Changing a nanobody against a PilI domain protein

The surface this nanobody covers is a short, largely hydrophobic helical stretch, bordered by a strand and several loops. It belongs to the target, a plasmid conjugative transfer protein from Enterobacteriaceae that contains a PilI domain. The structures and binding effects described here may be plausible, but all are computed and none is measured.

The target sequence, possibly one domain of the protein: MSAEKFRVVIYTNTCEKKVSYIPATEDINIAIMPFQTADNGLIIVCQNSRIIRRKERIPGSSCEWKDVTLAPKSRDRVQL

The starting nanobody: QVQLQESGGGLVQAGGSLRLSCAASGITFSGNFLAWYRQTPGKQRERIAIINPYGQSLYVDSVKGRFTISRDDAKNTMYLQMNSLIPEDTAVYYCNLIILRGAPLIEFWGRGTQVTVSS

This is the structural model for those sequences.
């Protein structure tokens, strides 16, 4: 029916929030890889107001990230 | 001025192999993300492989196990090794350089190289 986009929310190591959009037809892992840098700490992918992917950088790593989509989280930690 | 130049495309029989190269001038690959896209007529462009500055790579399922992206930052060149080619791989292949400077990415694109896989 419509061309959908994923909303990608990126939090830097200093808690600055950035937002980008990717076509819903693109592979999510490939599309978000450019944001998986040492300056960022958290990436959240949303579709239809639901979190569909959540990744955190491994502490002390410049390039390793883990999928935490189903991990418990504080309700007040991030705004979507 | 930034220029990306693909090479290595051409006609190959199914089951064969090709190696694509992309060389850059006016900008360094080191420290940046690199990708390959392809586009078939009548379809949207598809990003099929990406590699980060540390050599970690990801692929779409349709090419995983057959294609390998690599980079040689000393030569300012990246490669796409394409094995076990099938006619569905026929497309124009584009080199893509991705620089993160905030939340819109800055991207540069090559002119593309034609790959044709005959049955």
């Amino acid at each position: 029916m419509s061309a959908e986009k994923f909303r990608v929310v990126i939090y830097t190591n200093t808690c600055e929030k950035k937002v980008s959009y990717i076509p819903a037809t693109e592979d999510i892992n490939i599309a978000i890889m450019p944001f998986q840098t040492a300056d960022n700490g958290l990436i959240i992918v949303c579709q239809n107001s639901r979190i569909i992917r959540r990744k955190e950088r491994i502490p002390g790593s410049s390039c390793e990230w883990k999928d935490v989509t189903l991990a418990p989280k504080s309700r007040d930690r991030v705004q979507l | 001025q930034v220029q990306l130049q693909e090479s290595g495309g051409g006609l190959v029989q199914a089951g064969g192999s090709l190696r694509l190269s992309c060389a850059a001038s006016g900008i360094t690959f080191s420290g940046n993300f690199l990708a390959w896209y392809r586009q078939t007529p009548g379809k949207q462009r598809e990003r099929i492989a990406i590699i980060n500055p540390y050599g970690q790579s990801l692929y779409v399922d349709s090419v995983k196990g057959r294609f390998t992206i690599s980079r040689d930052d000393a030569k300012n060149t990246m490669y796409l090794q394409m094995n076990s080619l099938i006619p569905e791989d026929t497309a124009v292949y584009y080199c893509n350089l991705i620089i993160l400077r905030g939340a819109p990415l800055i991207e540069f694109w090559g002119r593309g190289t034609q790959v044709t896989v005959s049955s």

Numbering runs sequentially along each chain, without an antibody scheme. In the starting model, binder F33 in CDR1, I50, N52 and L58 in CDR2, and I98, L100 and L105 in CDR3 gather around the target's helical I30, M33, P34 and F35. Binder framework residue R47 forms a salt bridge with target E26, and binder A103 makes a backbone hydrogen bond to target S20. Each round changes the baseline, the best design so far, and is compared with it.

Round 1 makes N52->Q and Y54->P, a pair predicted to be very unfavorable for binding. In the baseline, these CDR2 residues rest on target M33 and C63 respectively, but the variant cannot be placed reliably. A longer amide may crowd the methionine, or proline may distort the loop.

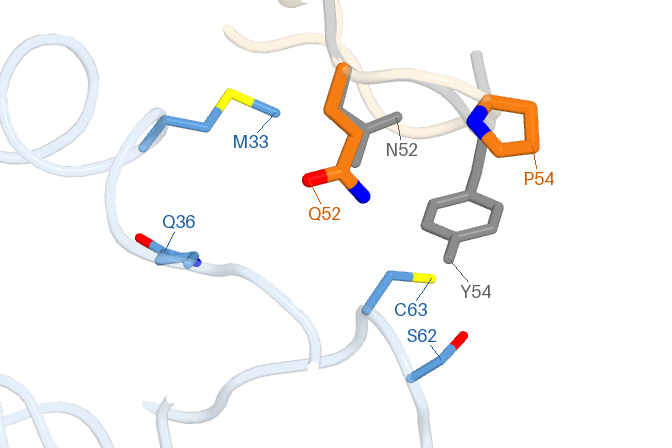
N52->Q and Y54->P near target M33, Q36, S62 and C63, with old side chains gray, new ones orange and target residues blue. Throughout, dashed lines are the polar contacts of just the one model drawn; the description keeps to bonds found in a majority of the models.

Round 2 gives mutant F33->Q, and its predicted binding is greatly diminished. The phenylalanine lies against target M33, P34 and T37, and with glutamine no convincing complex emerges. A flexible polar chain is probably a poor cover for this mostly nonpolar patch.

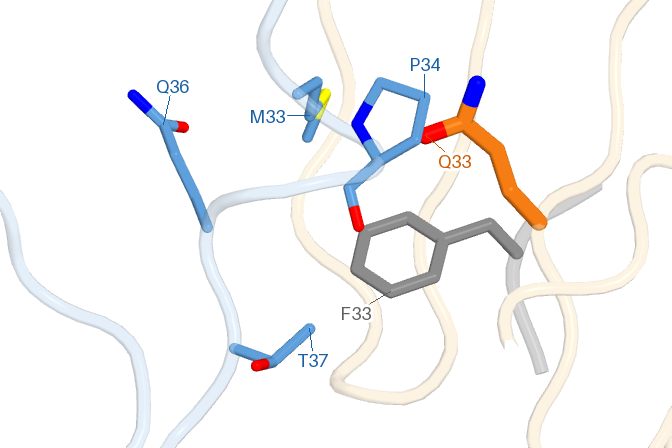
F33->Q beside target M33, P34, Q36 and T37.

In round 3, combining F33->Y with I50->L strongly disfavors binding in the model. Both original residues touch target M33 and P34, and binder I50 also reaches target I30. The new contacts are uncertain, so the fault could lie with the added hydroxyl, the shifted branch or both.

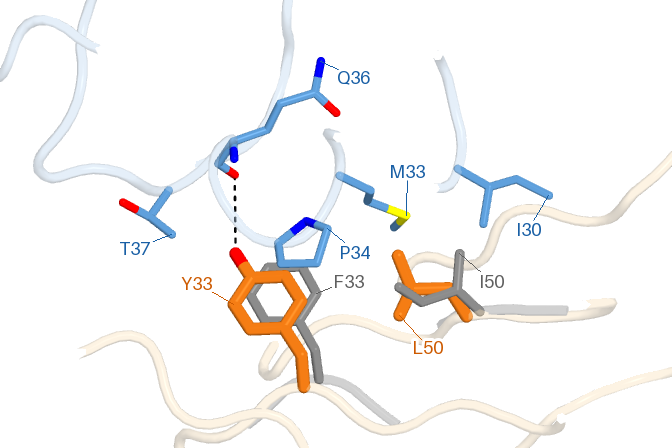
F33->Y and I50->L with target I30, M33, P34, Q36 and T37.

Round 4 brings I50->V and N52->H, and the computed consequence for complex formation is a large loss. Both positions meet target M33 in the baseline, while the variant has no dependable placement. Valine may leave a gap, and histidine may need more room than asparagine.

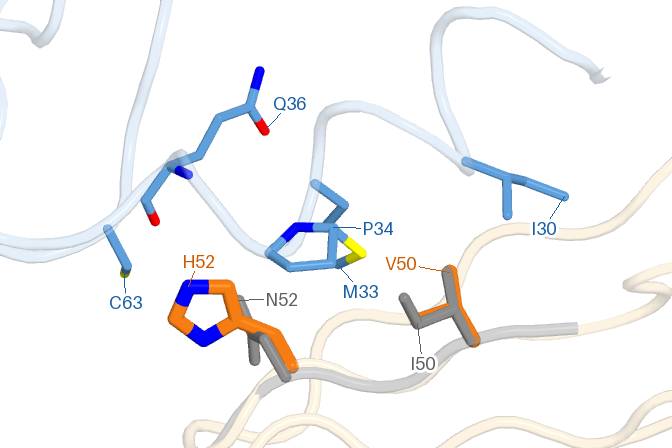
I50->V and N52->H laid onto the baseline pose, with target I30, M33, P34, Q36 and C63.

Here is what F33->I does in round 5: it keeps predicted affinity about the same. Isoleucine holds on to target P34 but loses M33 and T37. Meanwhile binder L100 picks up target T37 and binder Y54 picks up target S62, which may compensate. An aromatic ring thus seems dispensable here, but a tie leaves the baseline in place.

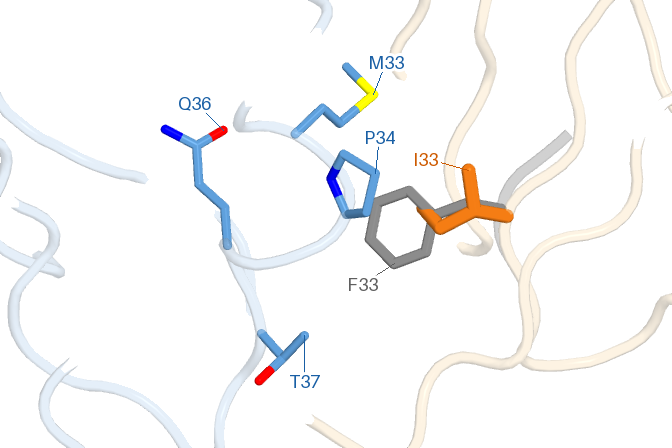
F33->I beside target M33, P34, Q36 and T37.

Following Y54->S in round 6, the modelled complex is about equally stable. Serine gives up the tyrosine's contact with target C63, while binder V60 and L100 come to rest on target D27 and T37 respectively. The tyrosine apparently contributes little that cannot be made up elsewhere.

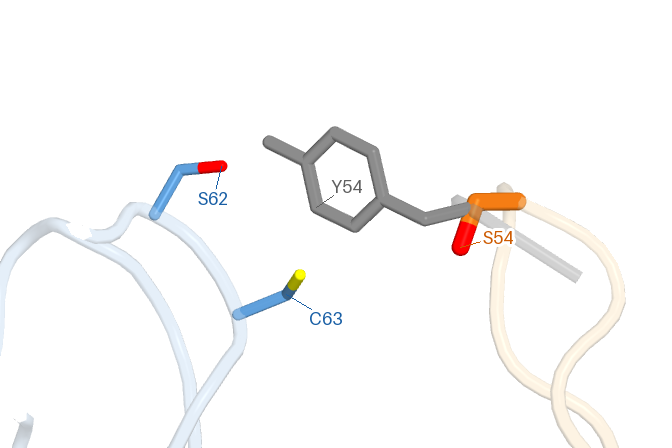
Y54->S near target S62 and C63.

Round 7 pairs I50->F with L58->Q, and the prediction is very unfavorable. The two aliphatic side chains share target I30 and M33, and the variant has no trustworthy fit. Extra bulk at one site and polarity at the other could each spoil this hydrophobic packing.

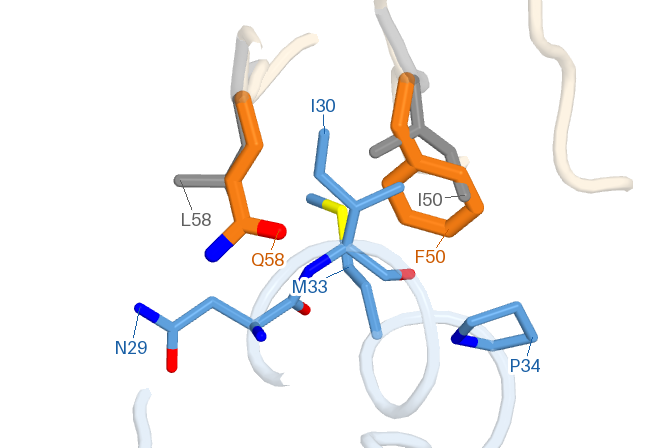
I50->F and L58->Q laid onto the baseline pose, with target N29, I30, M33 and P34.

The round 8 mutant carries N52->M and L105->V, and its expected binding is sharply diminished. Binder N52 ordinarily touches target M33, while binder L105 covers target P34 and F35. With no reliable model of the new interface, the longer chain in CDR2 and the shorter one in CDR3 both remain suspects.

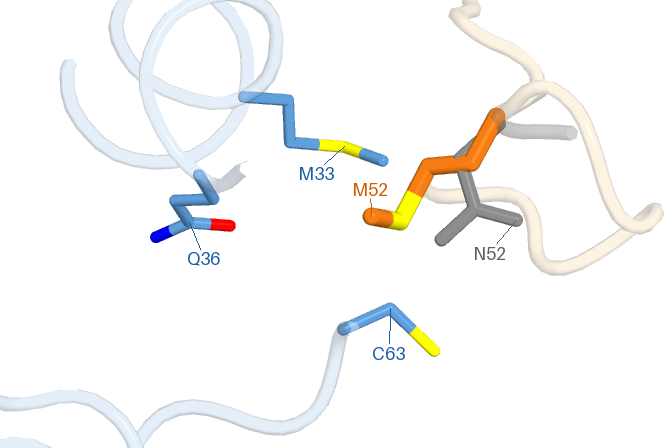
N52->M near target M33, Q36 and C63.

In round 9, Q56->L in CDR2 together with G102->I in CDR3 is predicted to disfavor binding. The glutamine only grazes target M33, C63 and E64, and the glycine only brushes target K18 and F35. The variant's placement is uncertain, and such faint contacts do not explain the loss.

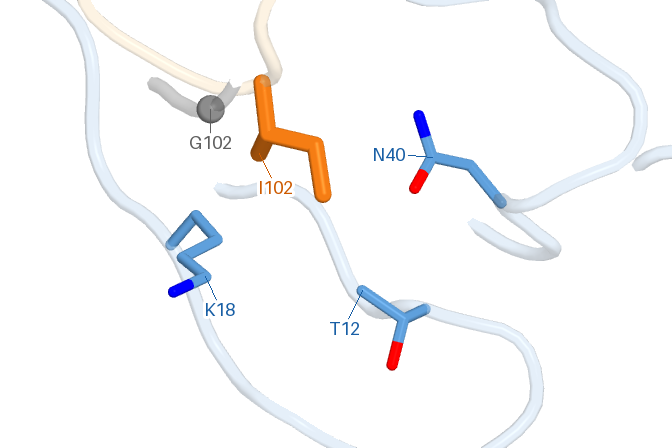
G102->I near target T12, K18 and N40.

Round 10 introduces Y54->K, with no real difference in predicted complex formation. Lysine keeps the contact with target C63 and adds a hydrogen bond to target S62, while binder A103 settles against target S20. A new hydrogen bond need not pay, since its partners must give up bonds to water.

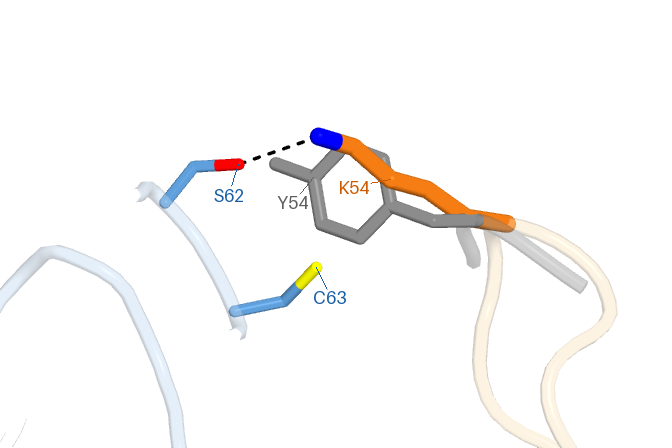
Y54->K near target S62 and C63.

In round 11, F33->W lowers predicted affinity by a wide margin. Where phenylalanine fits against target M33, P34 and T37, tryptophan yields no well-defined complex. Since the smaller isoleucine is tolerated, the double ring is probably too large.

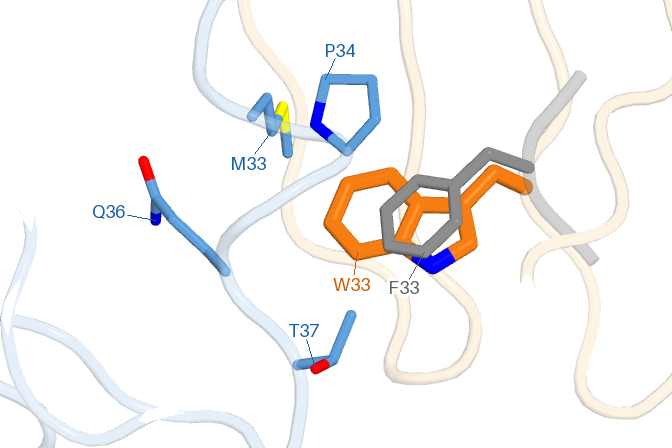
F33->W beside target M33, P34, Q36 and T37.

Following F33->Y and Y54->F in round 12, the complex is predicted to be less stable. The old contacts, with target M33, P34 and T37 and with target C63 respectively, can no longer be confirmed. Binder position 54 has accepted more drastic changes, so the hydroxyl at binder position 33 is the likelier cause, though it is not tested alone.

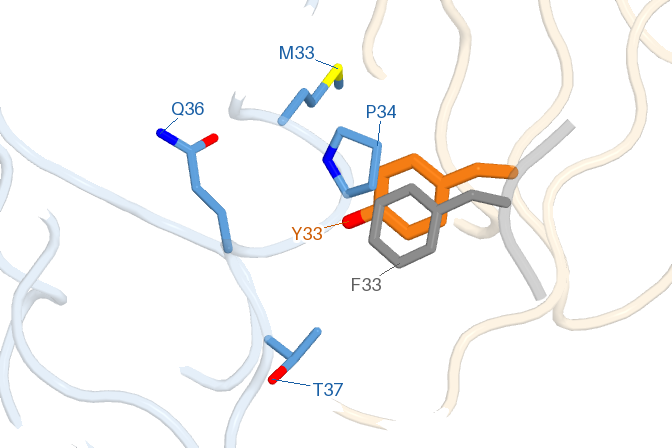
F33->Y beside target M33, P34, Q36 and T37.

Round 13 makes L58->F, which is computed to be very unfavorable. Leucine nestles against target N29, I30 and M33, whereas the variant finds no convincing position. Both side chains are hydrophobic, which suggests that size and shape matter against this helix.

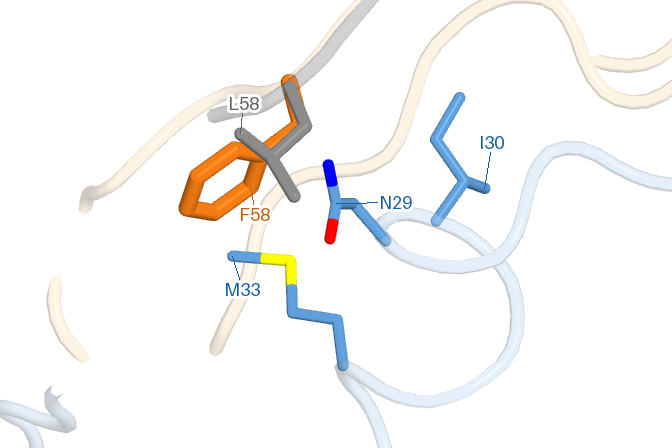
L58->F laid onto the baseline pose, with target N29, I30 and M33.

Round 14 gives mutant Y54->N, with predicted binding roughly preserved. Asparagine only skims target C63, where tyrosine leans on it, again suggesting a permissive site. The baseline is still the starting design.

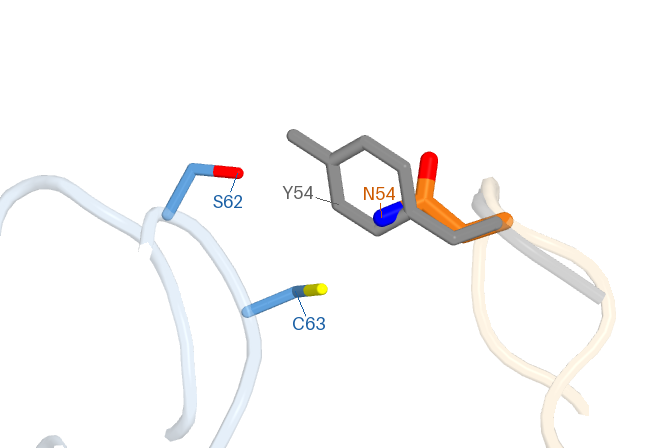
Y54->N near target S62 and C63.

In round 15, F33->H favors binding in the model. Histidine stays against target M33 and P34, loses T37, and adds a hydrogen bond to the backbone of target M33. Glutamine can also form hydrogen bonds yet fares badly, so the benefit probably comes from a compact ring that packs while holding its polar group in place. This variant becomes the baseline.

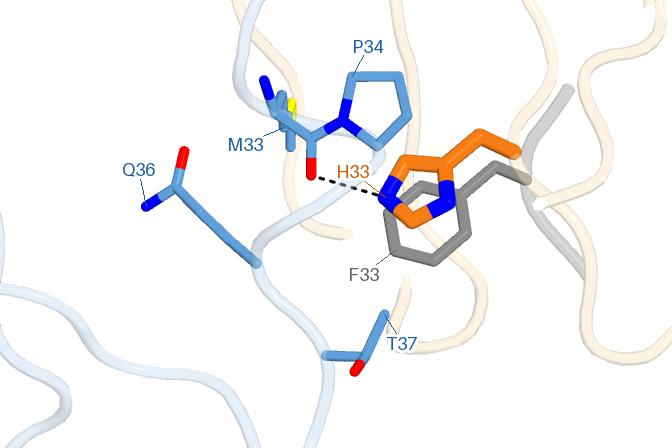
F33->H beside target M33, P34, Q36 and T37.

Round 16 adds P104->A, and the predicted consequence for complex formation is a gain. The CDR3 proline has only a glancing contact with target S20 and alanine has no lasting contact, so contacts do not explain the result. Releasing proline's constraint might help the neighboring binder A103 and L105 sit comfortably. The change joins H33 in the baseline.

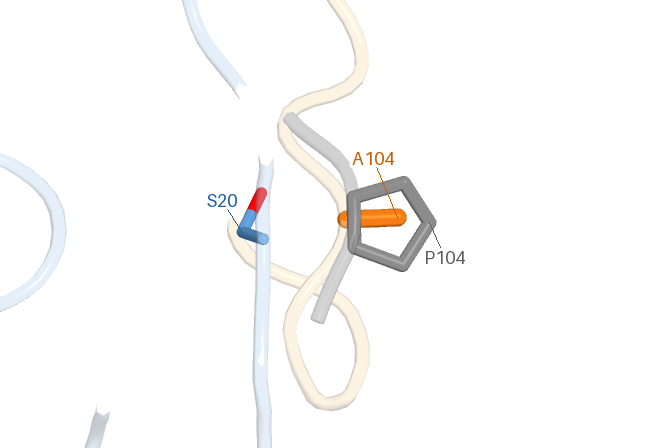
P104->A near target S20.

In round 17, G55->N in CDR2 and E107->M in CDR3 together raise predicted affinity. Neither position touches the target consistently before or after, but binder Q56 gains a hydrogen bond to target E64. A subtle shift in CDR2 or the removal of a negative charge could be responsible, and neither change can be credited alone. Both are kept.

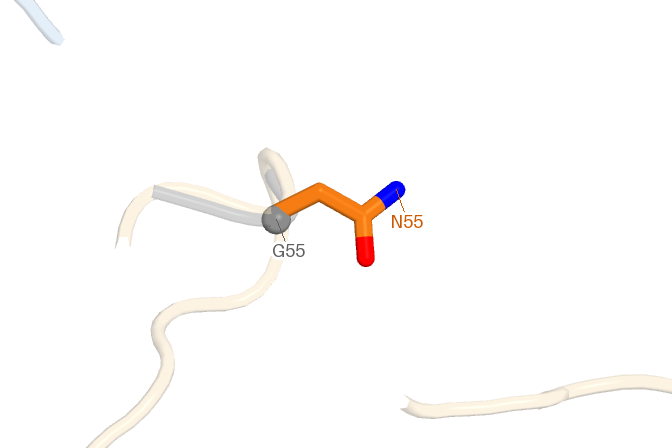
G55->N, with no target residue close enough to be drawn.

The best design overall carries F33->H, G55->N, P104->A and E107->M. It is predicted to bind far better than the start, with a confidently modelled interface.

Its sequence: QVQLQESGGGLVQAGGSLRLSCAASGITFSGNHLAWYRQTPGKQRERIAIINPYNQSLYVDSVKGRFTISRDDAKNTMYLQMNSLIPEDTAVYYCNLIILRGAALIMFWGRGTQVTVSS

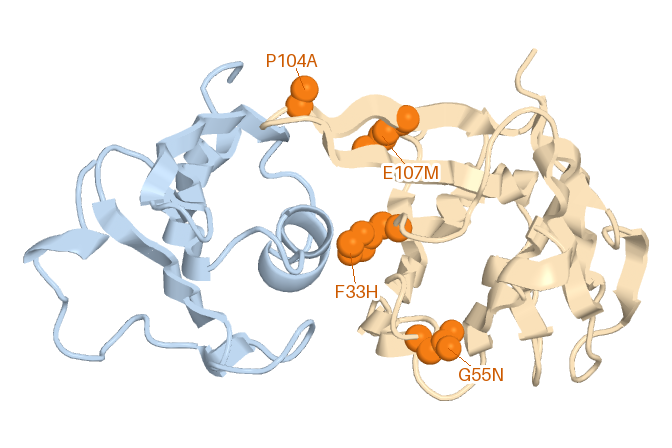
The whole final complex, with the target pale blue, the binder pale orange and the side chains that differ from the start as orange spheres.

The predictions favor a binder that fits closely around target I30, M33, P34 and F35. At binder position 33 they prefer histidine, which combines packing with a hydrogen bond to the target backbone. Phenylalanine and isoleucine are workable there, while glutamine, tryptophan and probably tyrosine are best avoided. Binder position 58 favors leucine over the bulkier phenylalanine. The aliphatic I50 and L105 and the small amide N52 are worth keeping in the binder, although the evidence comes only from paired changes. Binder I98 and L100 complete the hydrophobic cover and are untested.

Around this core, the favored model has polar links from binder R47, Q56 and A103 to target E26, E64 and S20 respectively. Binder position 54 accepts serine, lysine or asparagine without benefit, position 104 does better with alanine than proline, and N55 with M107 helps as a pair. Above all, the predictions discourage extra bulk against the target's helical stretch, and they give no reward for making binder positions 56 and 102 hydrophobic together.